Editing a nanobody against archaeal ribonuclease P protein component 4

A leucine just short of the target's C-terminus offers its nonpolar side chain to the starting nanobody, at a site that also includes a hydrophobic stretch of strand and a patch of lysine and arginine. The target is ribonuclease P protein component 4, a subunit of the archaeal enzyme that trims precursor tRNA. All structures and outcomes here are computed, so experiments might tell a different story.

Target sequence: MTMSRAYPKKPEKVVAEARQKMVAYFEEAEKAFPDKKMADKFVAKARKIAMKVKLRVPPAYKRKFCKHCYSYLKPNENCRVRIRDSKVIYSCFHCKKFMRFPLK

Starting nanobody: QVQLVESGGGLVQAGGSLRLSCAASGFTSDDYLMAWFRRAPGKEREFVAAIMLENDQLFYTDSVKGRFTISRDHAKNTVSLQMNSLRPEDTAVYYCATHDMSYEKTYWGQGTRVTVSA

Predicted complex (target, then binder):
């Protein structure tokens, strides 16, 4: 099967169930924190679902993990949040890299 | 939809105080940042202060720390900026803004003018 835009779509019910499961894993990650190992495990499970069914991570969860090392992020506990140059900046304490979200 | 109404601008002498208010409506969650920005004549809009609604974390640009205080009234969805020890360089149009952190969309008010005379 090719990866073209014309390949068959997954059933809407399957995609909806995957989305619900992905969201549930992000919520489990939040509940597991500050247990880093468990929180990161749930983030990995959510990301795996998103990749399998080709769902984008919902915008609501894009700041909930580091895009570089995939650590679950809790503001001011395992990452620093700053605002500079009209951007919200998340600095991950684990990998020391940044995510920037414009305020435009 | 999200709507913002600013008030409280005006003319004040240096060293004086002014309180800005922003009434916000249409929020669908707590995943918003409420902020004040300002635009001085001939300059680009710059960040002043913000409050993260999820955890009430506060943010200030360095030039206003200790002089300005952002606060919110949870019952009324109102965010205020108390501006003390005002300086002529604080002269600007002040904008209330709210940023939906989930969908990366910012809503802007129309602005309220603050003039600080020497």
């Amino acid at each position: 099967m090719t990866m073209s835009r014309a390949y068959p779509k997954k059933p809407e019910k399957v995609v909806a169930e995957a989305r619900q499961k992905m969201v549930a894993y992000f919520e489990e990650a939040e509940k597991a924190f500050p247990d880093k190992k468990m929180a990161d495990k749930f983030v990995a499970k959510a990301r795996k679902i998103a990749m399998k069914v080709k769902l984008r991570v919902p915008p609501a969860y894009k700041r909930k993990f580091c895009k570089h090392c995939y650590s679950y992020l809790k503001p001011n506990e395992n990452c620093r949040v700053r605002i500079r140059d009209s951007k919200v900046i998340y600095s991950c304490f684990h990998c020391k890299k940044f995510m920037r979200f414009p305020l435009k | 939809q999200v709507q913002l109404v600013e008030s409280g601008g005006g003319l004040v002498q240096a060293g004086g105080s002014l309180r800005l208010s922003c009434a916000a409506s249409g929020f669908t969650s707590d995943d918003y940042l409420m902020a004040w920005f300002r635009r001085a004549p001939g300059k680009e809009r710059e960040f002043v202060a913000a409050i993260m609604l999820e955890n009430d974390q506060l943010f200030y640009t360095d030039s206003v720390k200790g002089r300005f205080t952002i606060s919110r009234d949870h019952a009324k969805n109102t965010v205020s900026l108390q501006m003390n020890s005002l300086r002529p360089e604080d002269t600007a149009v002040y904008y209330c803004a709210t940023h939906d952190m989930s969908y990366e969309k910012t809503y802007w008010g129309q602005g309220t003018r603050v003039t600080v005379s020497a």

Numbering runs sequentially along each chain and follows no antibody scheme. Each step edits the template, meaning the best design so far.

Step 1. The binder edits are F59H in CDR2 and S102H in CDR3. F59 lies against target strand residues V81, R82 and I83, while S102 touches target A60 and shares a backbone hydrogen bond with it. Predicted binding is reduced, and the variant has no reliable pose. A smaller, more polar ring may cover the strand less well, though either edit could be responsible.

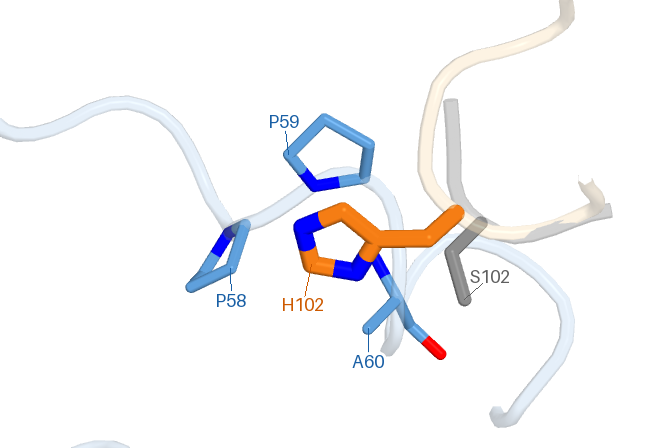
S102H overlaid on the template's pose, with the old side chain gray, the new one orange, and target P58, P59 and A60 blue. Dashes in these pictures mark polar contacts in a single prediction; the text counts only contacts that most of the models share.

Step 2. L33W changes a CDR1 leucine that touches target I83 and L103. T106D changes a CDR3 threonine that rests against target K104 and hydrogen-bonds to its backbone. The pair is computed to be strongly unfavorable, and its contacts are uncertain. Tryptophan may crowd the nonpolar surface, while aspartate lacks threonine's hydroxyl and methyl groups.

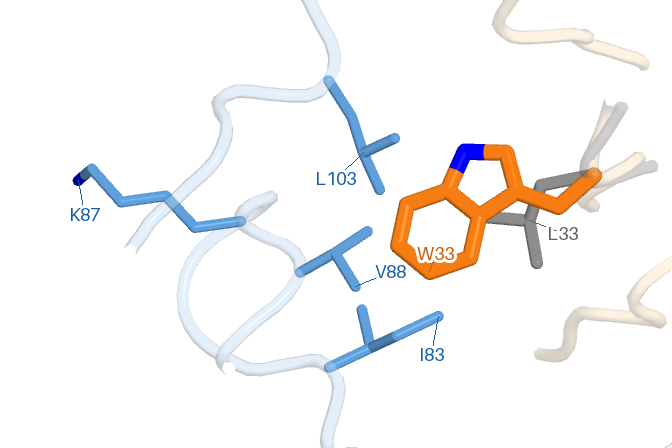
L33W laid onto the template's pose, with target I83, K87, V88 and L103.

Step 3. F59I replaces the ring on the target strand, and M101G removes a CDR3 side chain that meets target R63 and Y90. The variant is predicted to bind worse and cannot be placed with confidence. Both edits shed nonpolar surface, and glycine may also loosen the loop.

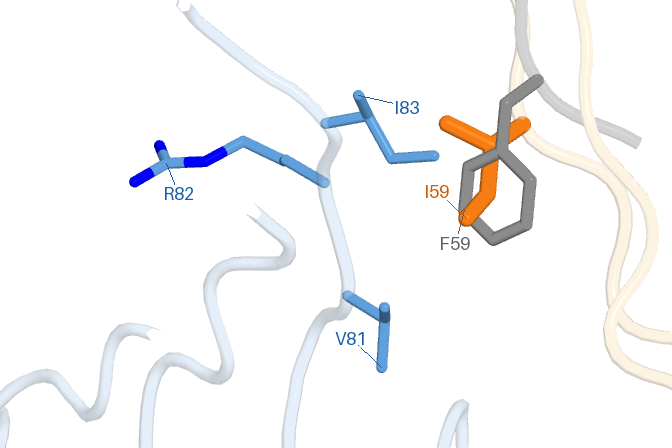
F59I beside target V81, R82 and I83.

Step 4. M52V shortens the CDR2 residue touching target V81, and Y103S removes the CDR3 ring lying against target P59. Predicted affinity falls sharply, with no dependable pose. Aromatic rings stack well on proline, and the shorter replacements may fail to reach their partners.

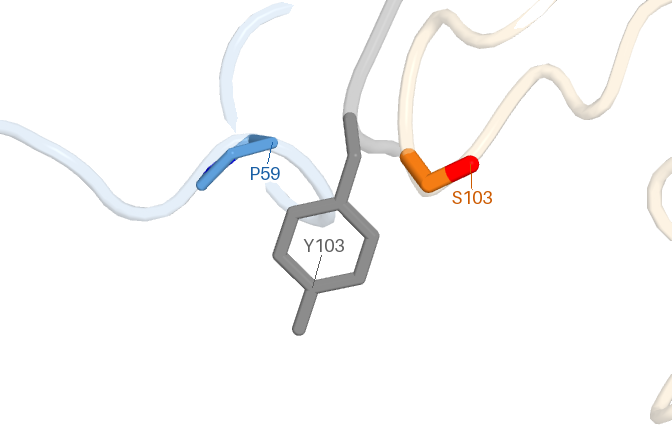
Y103S beside target P59.

Step 5. L33K, M101L and T106D alter the binder's contacts with target I83 and L103, with R63 and Y90, and with K104, respectively. Predicted binding is greatly reduced. The new contacts are unresolved, but burying lysine's charge among hydrocarbon side chains is one plausible cost.

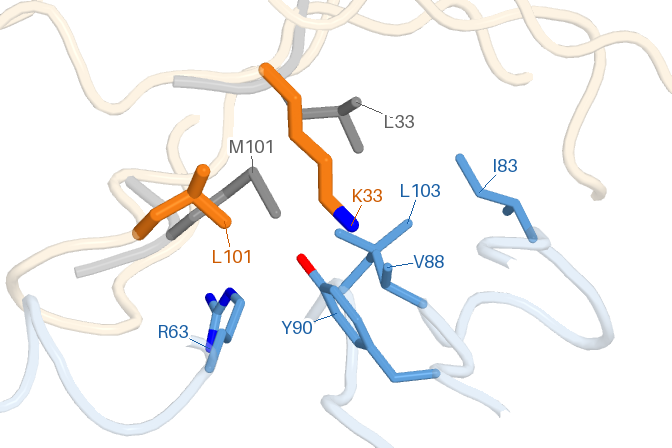
L33K and M101L overlaid on the template's pose, with target R63, I83, V88, Y90 and L103.

Step 6. F59L puts an aliphatic side chain where the ring covers target V81 to I83, and S102R replaces the serine beside target A60. The combination is computed to be unfavorable, and its placement is unclear. Leucine offers no flat face, and arginine may be repelled by target K62 and R63.

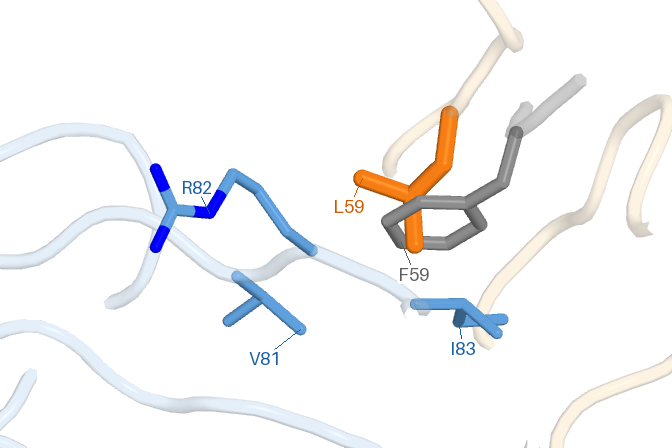
F59L with target V81, R82 and I83.

Step 7. M101Q and S102L change neighboring CDR3 residues whose backbones hydrogen-bond to target R63 and A60. Predicted affinity falls, and no trustworthy pose emerges. Glutamine may be too polar for methionine's packing role, or leucine too bulky so near the target helix.

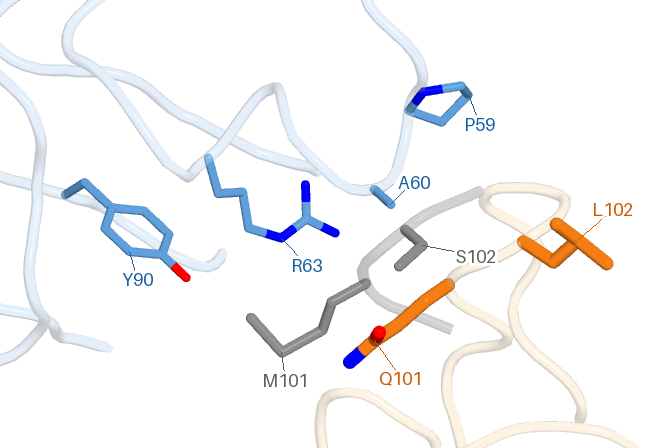
M101Q and S102L laid onto the template's pose, with target P59, A60, R63 and Y90.

Step 8. L33W, at the contact with target I83 and L103, now comes with D100A, at a CDR3 position with no lasting target contact. This design is predicted to bind worse, and its interface is unresolved. The loss is smaller than in step 2, which shares L33W, suggesting that T106D costs more than D100A in that setting.

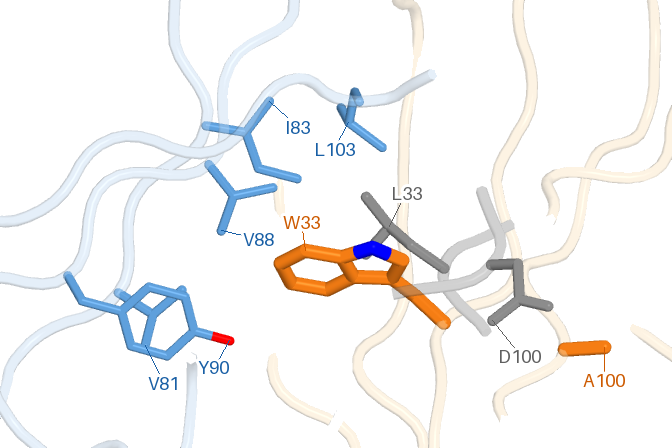
L33W and D100A with target V81, I83, V88, Y90 and L103.

Step 9. F59P replaces the ring on the target strand, and T106I replaces the threonine bonded to the backbone of target K104. Predicted affinity falls steeply, leaving no reliable pose. Proline could distort the binder's backbone, while isoleucine keeps threonine's branching but has no side-chain hydrogen bond to offer.

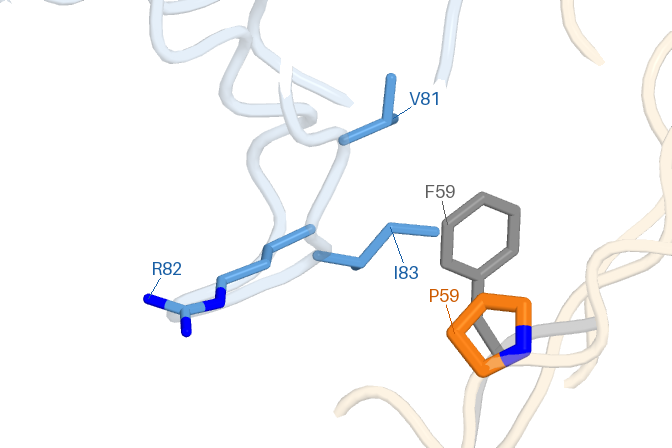
F59P overlaid on the template's pose, with target V81, R82 and I83.

Step 10. F59Y adds a hydroxyl to the ring on target V81 to I83, M101Q changes the contact with target R63 and Y90, and T106W enlarges the residue at target K104. The set is computed to be highly unfavorable, with contacts undetermined. Tyrosine is a modest change, so the other edits may account for much of the loss.

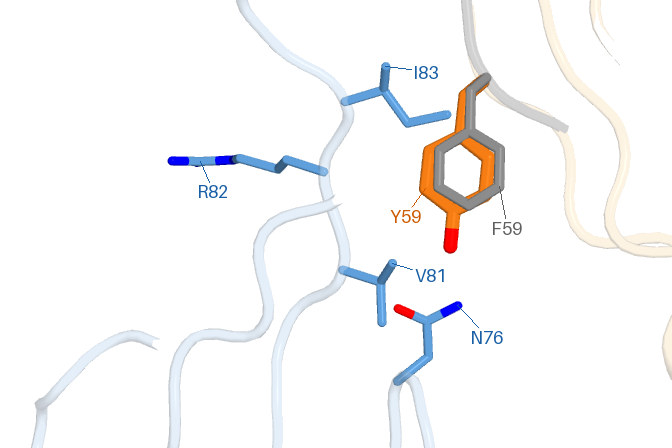
F59Y laid onto the template's pose, with target N76, V81, R82 and I83.

Step 11. F59W enlarges the ring on the target strand, H99M replaces a CDR3 histidine touching target L103, and S102L replaces the serine at target A60. The variant is predicted to bind much worse and has no convincing placement. Added bulk, or the loss of a polar group at binder position 99, could be the cause.

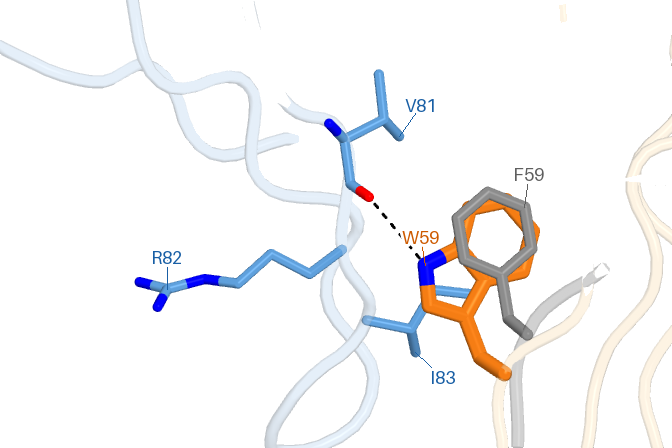
F59W beside target V81, R82 and I83.

Step 12. S102P, Y103E and E104K rewrite a stretch of CDR3. S102 meets target A60, Y103 meets target P59, and E104 forms salt bridges with target K62 and R63. Predicted binding is reduced, and the pose is uncertain. Reversing a charge beside a basic patch probably hurts, though the backbone constraint and lost ring may contribute.

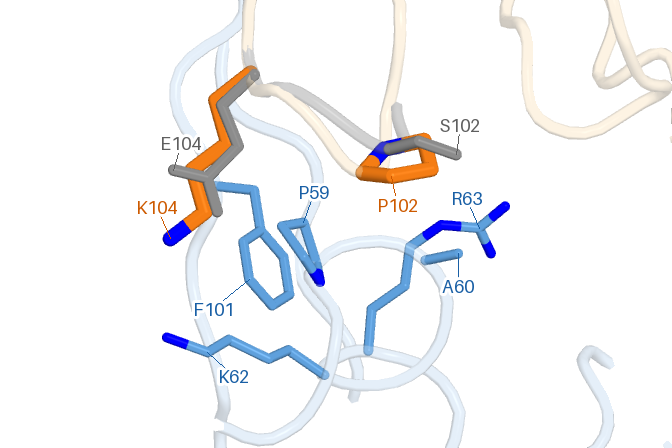
S102P and E104K with target P59, A60, K62, R63 and F101.

Step 13. L33F, M52V and T106W change residues that touch target I83 and L103, V81, and K104, respectively. Predicted affinity falls far, and no contacts can be assigned. Every variant that replaces T106 shows a large predicted loss, hinting that its small size and hydroxyl matter, although it is never edited alone.

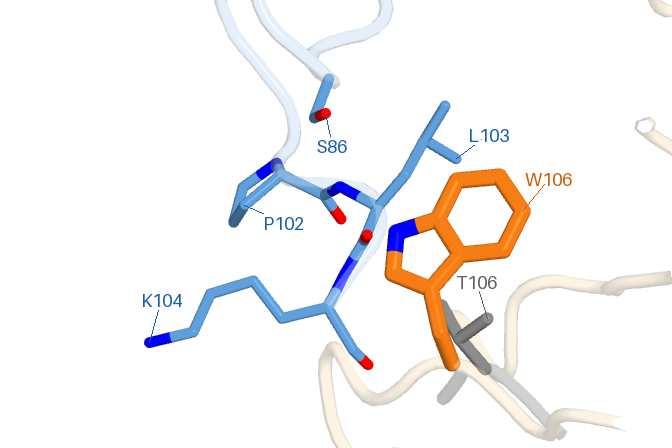
T106W overlaid on the template's pose, with target S86, P102, L103 and K104.

Step 14. D31N and Y32K alter CDR1 residues that make no persistent contact with the target. Predicted binding is improved, and both edits pass into the template. N31 only grazes target A60, K32 finds no steady partner, and binder S102 loses its backbone hydrogen bond and close packing with A60. These contacts do not explain the gain.

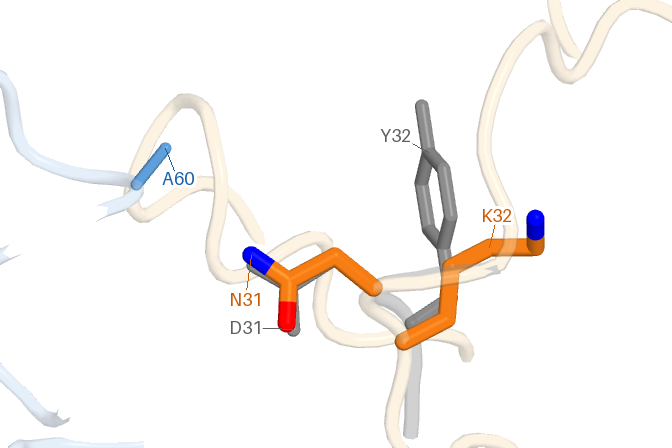
D31N and Y32K with target A60.

Step 15. The edits are E54F, F59M and E104W. In the current template, CDR2 residue E54 forms a salt bridge with target K64, F59 still covers the target strand, and E104 rests against target P59. Predicted binding is much reduced, with no dependable pose. Trading acidic residues for large aromatics may suit this basic region poorly, and the ring at 59 is lost too.

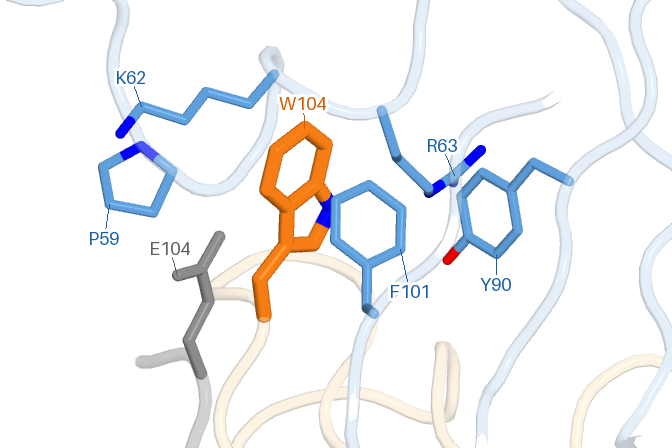
E104W with target P59, K62, R63, Y90 and F101.

Step 16. N31L, A50L and S102M put larger nonpolar side chains at glancing contacts: N31 brushes target A60, CDR2 residue A50 brushes target I83, and S102 lightly meets target P59 and A60. The result is computed to be strongly unfavorable, and the interface is unresolved. A light contact may not mean there is room to fill.

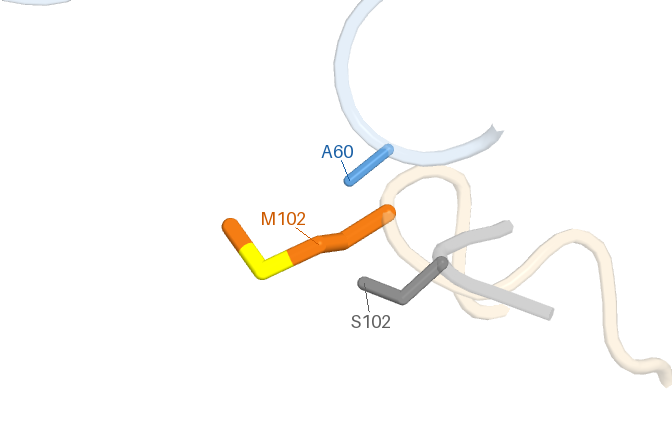
S102M beside target A60.

Step 17. E54D shortens the acid paired with target K64. H99R replaces a histidine that in this template hydrogen-bonds to target R63 and touches L103, and M101F replaces the methionine against R63. Predicted affinity rises greatly, and all three edits are kept. R99 hydrogen-bonds to the backbone of target P102 and lies along P102 and L103. Binder F101 presses against target R63 and V88, while D54 gives up the salt bridge and just skims R63. Elsewhere, binder N31 gains a hydrogen bond to R63, framework F37 and F47 reach target K104 and L103, respectively, and L33 leaves target I83. Arginine's reach and phenylalanine's broad face plausibly seat the binder more snugly, but the edits' contributions cannot be separated.

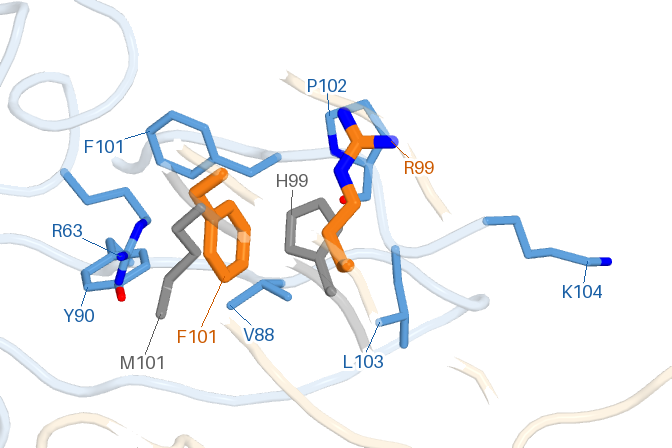
M101F and H99R with target R63, V88, Y90, F101, P102, L103 and K104.

The best design overall comes from step 17. It carries D31N, Y32K, E54D, H99R and M101F, has a confidently modelled interface, and is predicted to bind far better than the starting nanobody.

Final sequence: QVQLVESGGGLVQAGGSLRLSCAASGFTSDNKLMAWFRRAPGKEREFVAAIMLDNDQLFYTDSVKGRFTISRDHAKNTVSLQMNSLRPEDTAVYYCATRDFSYEKTYWGQGTRVTVSA

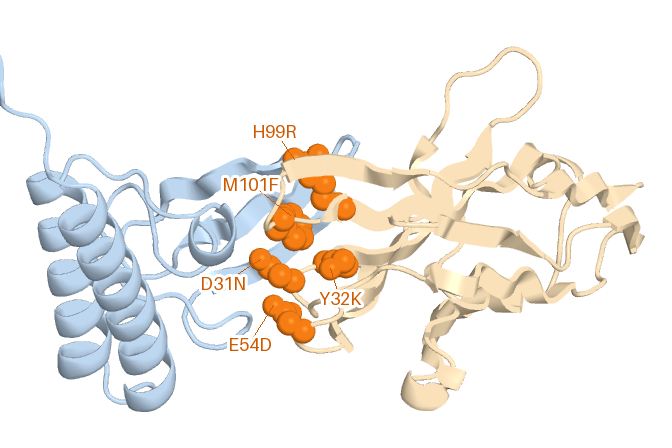
The whole final complex, with the target pale blue, the binder pale orange and the side chains that differ from the start as orange spheres.

The predictions favor a binder that encloses the target's C-terminal tail with nonpolar side chains and hydrogen-bonds to its backbone. Binder L33, F37 and F47 surround target L103, while F37, T106 and W108 lie against target K104. A long arginine at binder position 99 and a small threonine at 106 bond to the backbone of target P102 and L103, respectively. On the target strand from V81 to I83, phenylalanine at binder position 59 remains the best-supported choice, with binder Q57 hydrogen-bonding to target N76 nearby. At the basic patch, the favored arrangement is an aromatic ring at binder position 101 against target R63 and V88, a neutral amide at 31 bonding to R63, and an acid at 104 pairing with target K62.

The predictions disfavor designs that replace binder F59, T106 or E104, put bulk or charge at 33, enlarge S102, or trim M52 and Y103 together. Since every step combines edits, these preferences are firmer for the combinations tried than for any single position.